Editing a nanobody against a Toxocara canis UBASH3A-like protein

The target was the UBASH3A-like protein of Toxocara canis.

Target sequence: MCAFMHSSVQQGRPGVPKLVPVVTRSFWYRAVRDPDDRSRLVLVMRAGERIDRILGNEWIHTQFGRNGEFKPLDGNLPTRVRWHKDAKLDEDSPLTTLGRHSAVLIARALYKRQIRPSLIVSSPALRAVQTANAIAQFLHTTFVVEEGLCEPGHWYTQGGKFPLPRFLTTKEMKSCHFAVNGN

Starting nanobody, numbered sequentially along the chain: QVQLVESGGGLVQAGGSLRLSCAVSGRIDDLFALGWFRQAPGKEREFVAGIGWFTGYTYVADSAKGRFTISRDNAKNSVYLQMDSLKPEDTALYYCAAEDLADFDYYGDEDYVDYWGQGTQVTVSS

Modelled complex:
Amino acid sequence: MCAFMHSSVQQGRPGVPKLVPVVTRSFWYRAVRDPDDRSRLVLVMRAGERIDRILGNEWIHTQFGRNGEFKPLDGNLPTRVRWHKDAKLDEDSPLTTLGRHSAVLIARALYKRQIRPSLIVSSPALRAVQTANAIAQFLHTTFVVEEGLCEPGHWYTQGGKFPLPRFLTTKEMKSCHFAVNGN
Amino acid sequence: QVQLVESGGGLVQAGGSLRLSCAVSGRIDDLFALGWFRQAPGKEREFVAGIGWFTGYTYVADSAKGRFTISRDNAKNSVYLQMDSLKPEDTALYYCAAEDLADFDYYGDEDYVDYWGQGTQVTVSS
């Protein structure tokens, strides 16, 4: 889950801008007005399309070679990615190419509407981090990770694992050139 | 598809200036950024400067900072590289390059370039 905070005062627009939810097959977002803070909007969106939802939970076994090299066999898989060596991709699925592209299209829509987030916040899940990163890079800004935005643990325990997946740390994310800020 | 056509190369004396142009046509709504790479004979191609197609944010390689300026003209669908204080070391084939919205990187990595021009020669004499 990714959340964005936008202040109408920072954009120079009079009043509070209204955003219509955009729903696609891959992702959607919803604008939420704080009734007690009339100068702010919070934009909430889901992460983009996940590889494991499209190719199934065993996708790692078909998309990596014998030496652990990523050898994508599907056109909807990214070809220009270096996976962090410590990423647990079977537990923490990355986005498809289409999933990332949808986040970029949202970022372009925000830019054209002159909406400049003052803060971009992501859960630690790789799909959410990639979604936030695509938007942050497009808008020339950074994002922060908030562990409280994590999805409920039971969604990760399919397959008998109960502790949350091993997510990348902020340091590991920075080593992958994600536009993350903070510790 | 996107097509990129460079112009403005030529011969210039050291200390002189040139302005390269890149005309962009085709499916331009799908572009993230345009920029310039250069390749001197016997050397690897290197990033020079880039500009966000929509945002206008610019990024310039350290070797070109203070001497080269990148700009765009959205009405003409063109990107320009103003090269001042030219040195013989700037002699190279200069390529216009574009990155697609589907996959991009602000670090000037040529692996993310989706479209290349044919190149225009810049020769700086002493």

All structures and binding outcomes described here were computed, and none was measured.

Variant 1. The starting nanobody, the first reference, received Y57Q/Y112Q. Binder Tyr57 in CDR2 had rested against target His140, while Tyr112 in CDR3 had packed and hydrogen-bonded with target Arg80. The variant ranked below the reference in predicted binding and was dropped. Neither glutamine could be placed reliably. Lost aromatic surface may have been the cost, at either position or both.

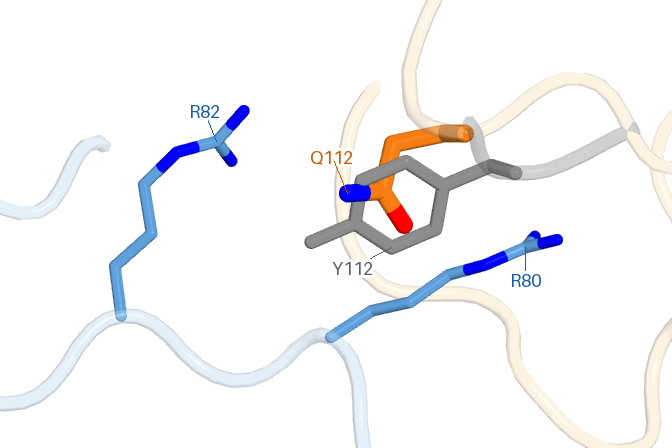
Y112Q near target Arg80 and Arg82, with the old side chain gray, the new one orange and target residues blue. Each close-up shows one of several predicted models, with close polar atoms joined by dashes; the text follows the consensus of the predictions, so the two can differ.

Variant 2. F32N changed a CDR1 phenylalanine that had leaned on target Phe138. The predicted consequence was impaired binding, so Phe32 stayed. The model left the asparagine's contacts uncertain, but a small polar amide would probably cover this hydrophobic spot on a target helix poorly.

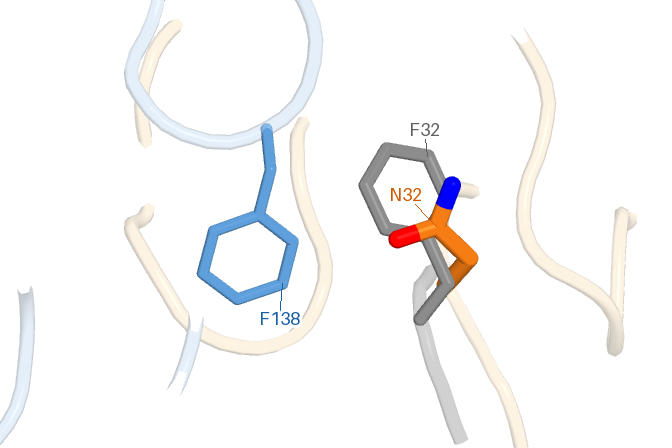
F32N beside target Phe138.

Variant 3. F54L/T55Y altered neighbors in CDR2. Binder Phe54 had lain against target Arg108 and Phe138, its backbone hydrogen-bonded to target Tyr111. Binder Thr55 had touched that tyrosine and both packed and hydrogen-bonded with target His140. In the modelled complex, the variant bound less favorably than the reference and was discarded. No dependable geometry emerged. A bulky tyrosine may have fitted badly in place of threonine, though the edits were not separated.

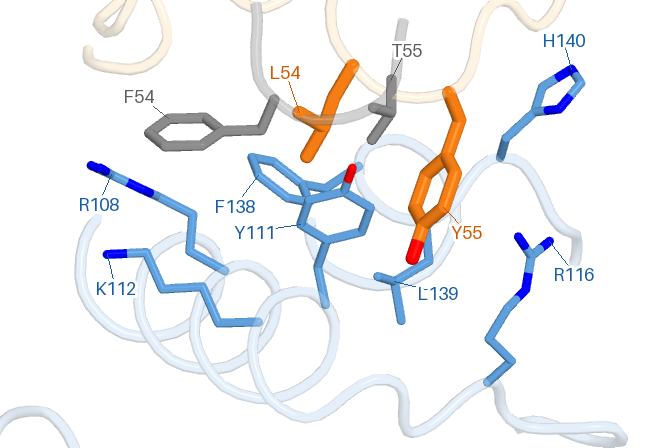
F54L/T55Y among target residues including Arg108, Tyr111, Phe138 and His140.

Variant 4. Next examined was Y57P/D111E. Binder Tyr57 had contacted target His140, and Asp111 in CDR3 had made a backbone hydrogen bond to target Arg80. Predicted binding was diminished, and the reference stood. The new contacts could not be assigned with confidence. Proline removes the aromatic ring and restricts the backbone, a plausible penalty, but the longer glutamate may also have contributed.

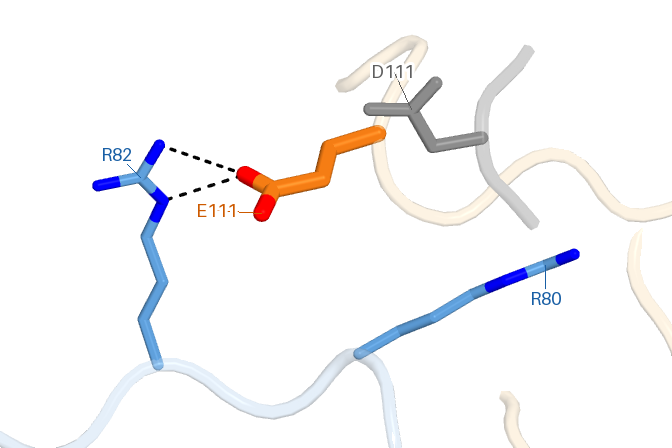
D111E near target Arg80 and Arg82.

Variant 5. A102L/D111Y replaced two CDR3 residues that had hydrogen-bonded through their backbones, Ala102 to target Arg100 and Asp111 to target Arg80. The computed change in binding was an increase, and this variant became the reference. Both backbone bonds survived. Binder Leu102 also reached target His101, while the binder's new Tyr111 lay against target Arg80 and bonded to the backbone of target Val81. Binder Tyr106 lost its packing with target Gln137, and binder Tyr112 its bond to the Arg80 backbone. Added surface from one or both larger side chains probably outweighed these losses.

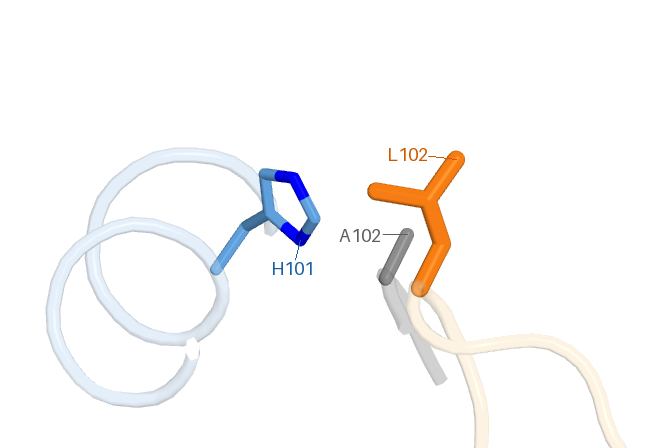
A102L beside target His101.

Variant 6. D29E/D103W changed two binder aspartates. Asp29 in CDR1 had only grazed target Arg108, whereas Asp103 in CDR3 had held target Arg80 through a salt bridge, packing and a backbone hydrogen bond. Engagement with the target was predicted to fade, and neither edit was kept. The resulting pose was uncertain. D103W seemed the likelier cause, since it put a large neutral ring where a charge had paired with arginine, while D29E conserved its charge.

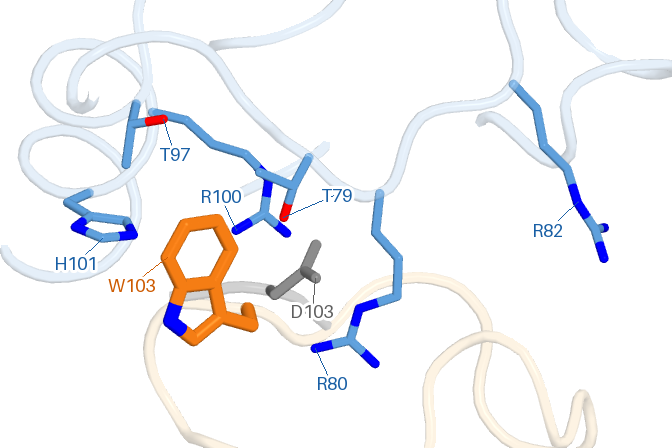
D103W among target residues including Thr79, Arg80 and Arg100.

Variant 7. D105G removed a CDR3 side chain that had hydrogen-bonded to target Gln137. The variant ranked above the reference in predicted binding and replaced it. Gly105 scarcely met Gln137, but packing appeared elsewhere: binder Leu101 with target Val104, binder Phe104 with target Arg100, and binder Tyr111 with target Arg82. Binder Leu102 gave up its backbone bond to Arg100. Glycine's small size and backbone freedom may have let the loop settle more closely.

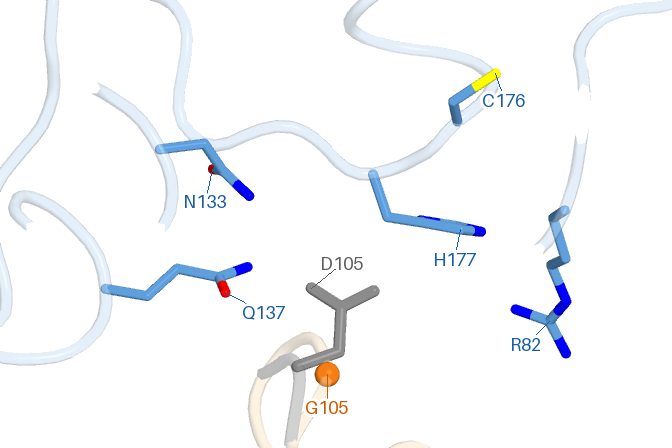
D105G with nearby target residues including Asn133, Gln137 and His177.

Variant 8. D103L exchanged the binder aspartate that had formed a salt bridge with target Arg80 for a nonpolar residue of similar shape. What followed in the prediction was impaired binding, so Asp103 was retained. Leu103 merely brushed target Thr79 and Arg100. Binder Thr55 and Tyr111 gained packing with target Phe138 and Val81, respectively, while binder Phe54 lost its backbone bond to target Tyr111. This single edit strengthened the inference that position 103 needed a negative charge.

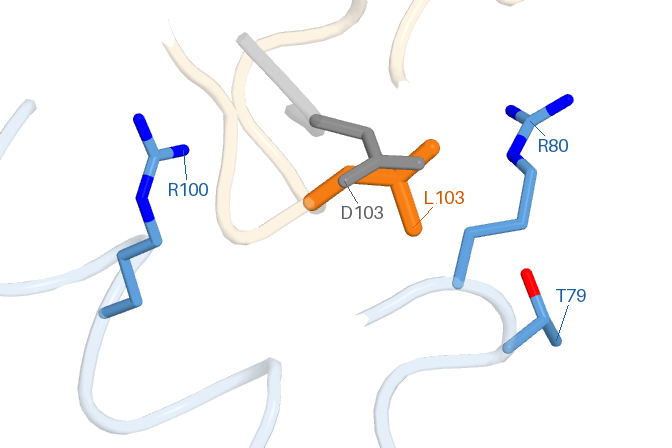
D103L near target Thr79, Arg80 and Arg100.

Variant 9. Y111D restored the binder's original aspartate, removing a tyrosine that had packed against target Arg80 and Arg82 and bonded to the Val81 backbone. In the modelled complex, the variant bound about as favorably as the reference, which kept its tyrosine. Asp111 formed a salt bridge with target Arg82. Binder Asp103 and Tyr112 gained hydrogen bonds with target Arg80, and binder Val113 lost one. Charge pairing apparently substituted for ring packing, suggesting that A102L mattered more in variant 5, although the background had since changed.

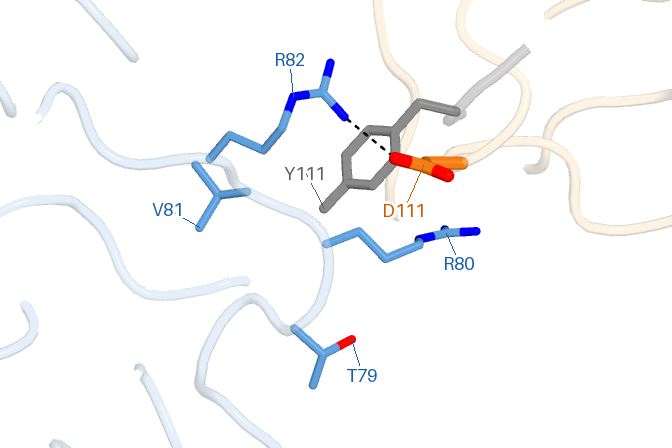
Y111D alongside target Thr79, Arg80, Val81 and Arg82.

Variant 10. L101I/V113F was examined in CDR3. Binder Leu101 had sat against target Val104 and Phe138, and binder Val113 had made a backbone hydrogen bond to target Arg80. Predicted binding was enhanced, and both edits entered the reference. Ile101 packed against target His101 and Val104, while Phe113 hardly reached Arg80. Binder Phe32 gained contact with Val104. Binder Thr55 met target Phe138 and took over from Phe54 the backbone bond to target Tyr111. Isoleucine's branching may have suited the helical surface better, but neither edit was tested alone.

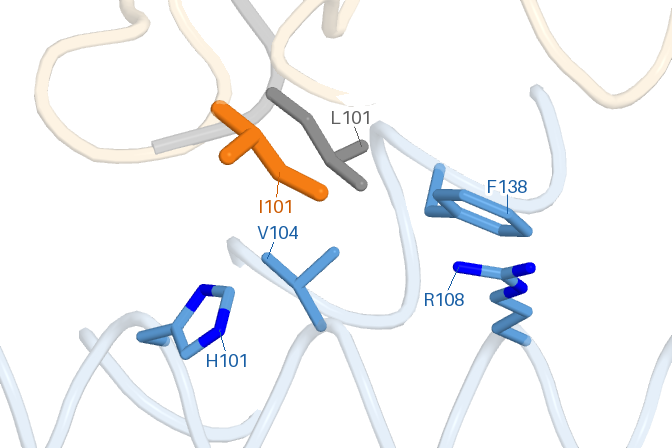
L101I amid target His101, Val104, Arg108 and Phe138.

Variant 11. F104M/G105M put two methionines into CDR3. Binder Phe104 had nestled against target Arg100, Val104 and Ala134, with a backbone bond to Arg100, and the backbone of binder Gly105 had bonded to target Gln137. The computed change in binding was a large decrease, and the variant was rejected. Neither methionine had a trustworthy placement. A flexible chain may have filled the ring's space poorly, a side chain at 105 may have crowded the loop, or both.

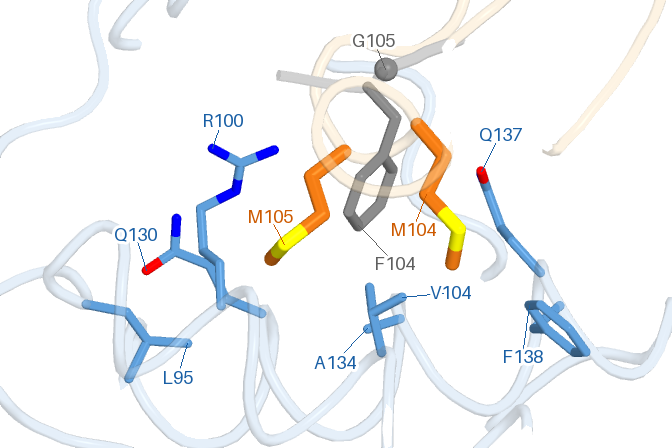
F104M/G105M among target residues including Arg100, Val104, Ala134 and Gln137.

Variant 12. Y106N/F113Y changed two CDR3 aromatics: Tyr106 had rested on target His177, and Phe113 had skimmed target Arg80. Engagement was predicted to remain roughly steady, leaving the reference unchanged. Asn106 still met His177, and Tyr113 remained marginal. Binder Asp103 gained packing with target Thr79, while binder Gly105 lost its bond to target Gln137. Both edited positions seemed tolerant, perhaps because their own contacts changed little.

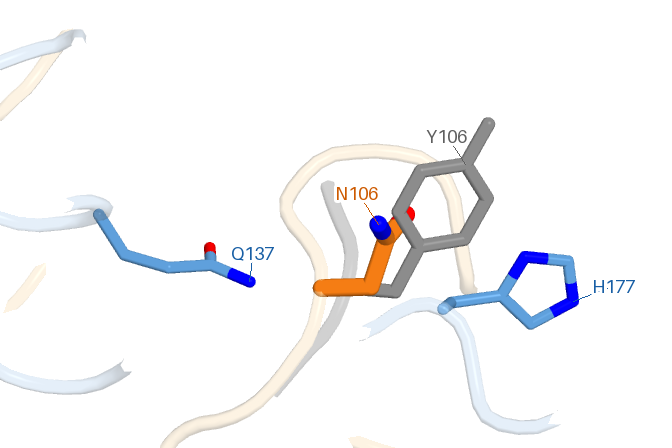
Y106N near target Gln137 and His177.

Variant 13. F54D/Y112W combined edits in CDR2 and CDR3. Binder Phe54 had packed against target Arg108 and Phe138, and binder Tyr112 against target Arg80 and Arg82. The variant ranked alongside the reference in predicted binding and was not adopted. Both new residues kept those partners, with Asp54 adding a salt bridge to Arg108 and Trp112 reaching target Val81. However, binder Tyr111 lost its packing with Val81, and binder Asp114 with Arg80. Gains and losses may have cancelled.

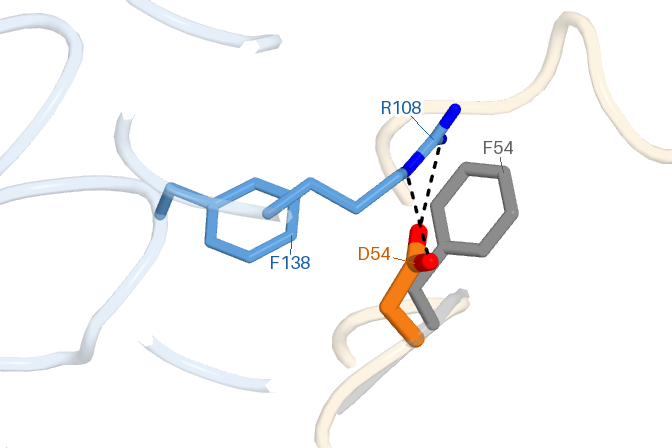
F54D beside target Arg108 and Phe138.

Variant 14. F32Y added a hydroxyl to the CDR1 ring that had contacted target Val104, Gln137 and Phe138. The predicted result was an impairment of binding, and Phe32 was kept. Tyr32 still packed against Val104 and Phe138 and now hydrogen-bonded to Gln137. Elsewhere, binder Tyr111 lost its hydrogen bonds to target Arg80 and Val81, and binder Asp114 its packing with Arg80. Accommodating the hydroxyl may have shifted the binder enough to loosen CDR3.

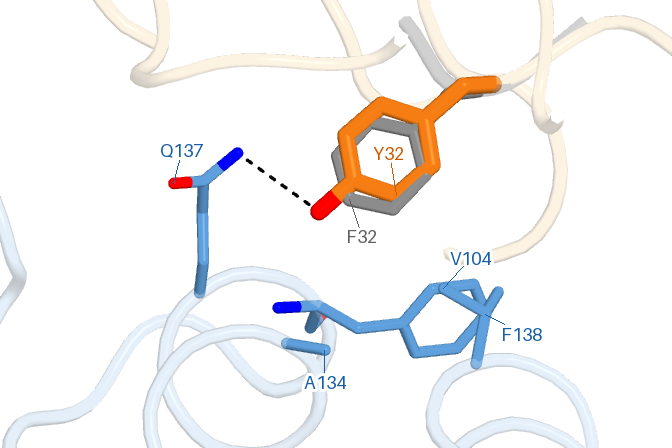
F32Y amid target Val104, Ala134, Gln137 and Phe138.

Variant 15. F54D was made alone, replacing the CDR2 ring that had lain against target Arg108 and Phe138. In the modelled complex, this variant bound more favorably than the reference and succeeded it. Asp54 preserved both contacts and added a salt bridge with Arg108, the likely source of the gain. Comparison with variant 13 implied that Y112W had masked this benefit.

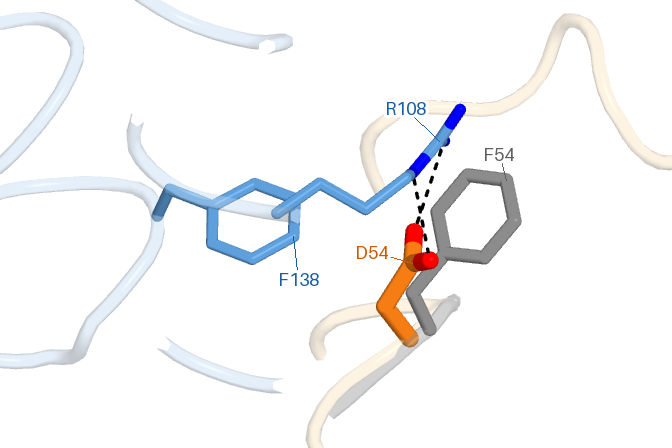
F54D with target Arg108 and Phe138.

Variant 15 was the best design overall, carrying F54D/L101I/A102L/D105G/D111Y/V113F. It ranked far above the starting nanobody in predicted binding, and its interface was modelled with confidence.

Final sequence: QVQLVESGGGLVQAGGSLRLSCAVSGRIDDLFALGWFRQAPGKEREFVAGIGWDTGYTYVADSAKGRFTISRDNAKNSVYLQMDSLKPEDTALYYCAAEDILDFGYYGDEYYFDYWGQGTQVTVSS

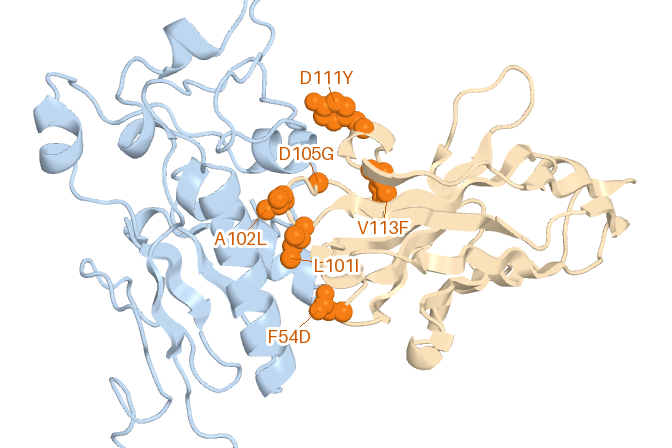
The final complex, with the target pale blue, the binder pale orange and side chains that differ from the start as orange spheres.

The predictions favored a binder that covered the target's helical face with nonpolar side chains. Binder Phe32, Ile101 and Phe104 converged on target Val104, with Phe32 also reaching target Phe138, while binder Leu102 lay against target Thr97 and His101. Glycine at binder position 105 apparently made room for this packing. In CDR2, Thr55 met target Tyr111 and Phe138, and Tyr57 and the unedited Tyr59 met target His140.

Around this patch, the predictions favored acids facing target arginines, above all binder Asp103 near Arg80 and binder Asp54 at Arg108. In the final model, Asp103 hydrogen-bonded to target Thr79 and Arg80, while binder Asp114 and Asp109, neither edited, formed salt bridges with target Arg80 and Arg82, respectively. Binder position 111 accepted tyrosine or aspartate, 112 fared best as tyrosine, and 106 and 113 appeared permissive.

The clearest changes to avoid were added polarity at binder position 32 and loss of the acid at 103. Paired edits also argued against glutamine or proline at 57, tyrosine at 55 and, most strongly, methionines in place of Phe104 and Gly105.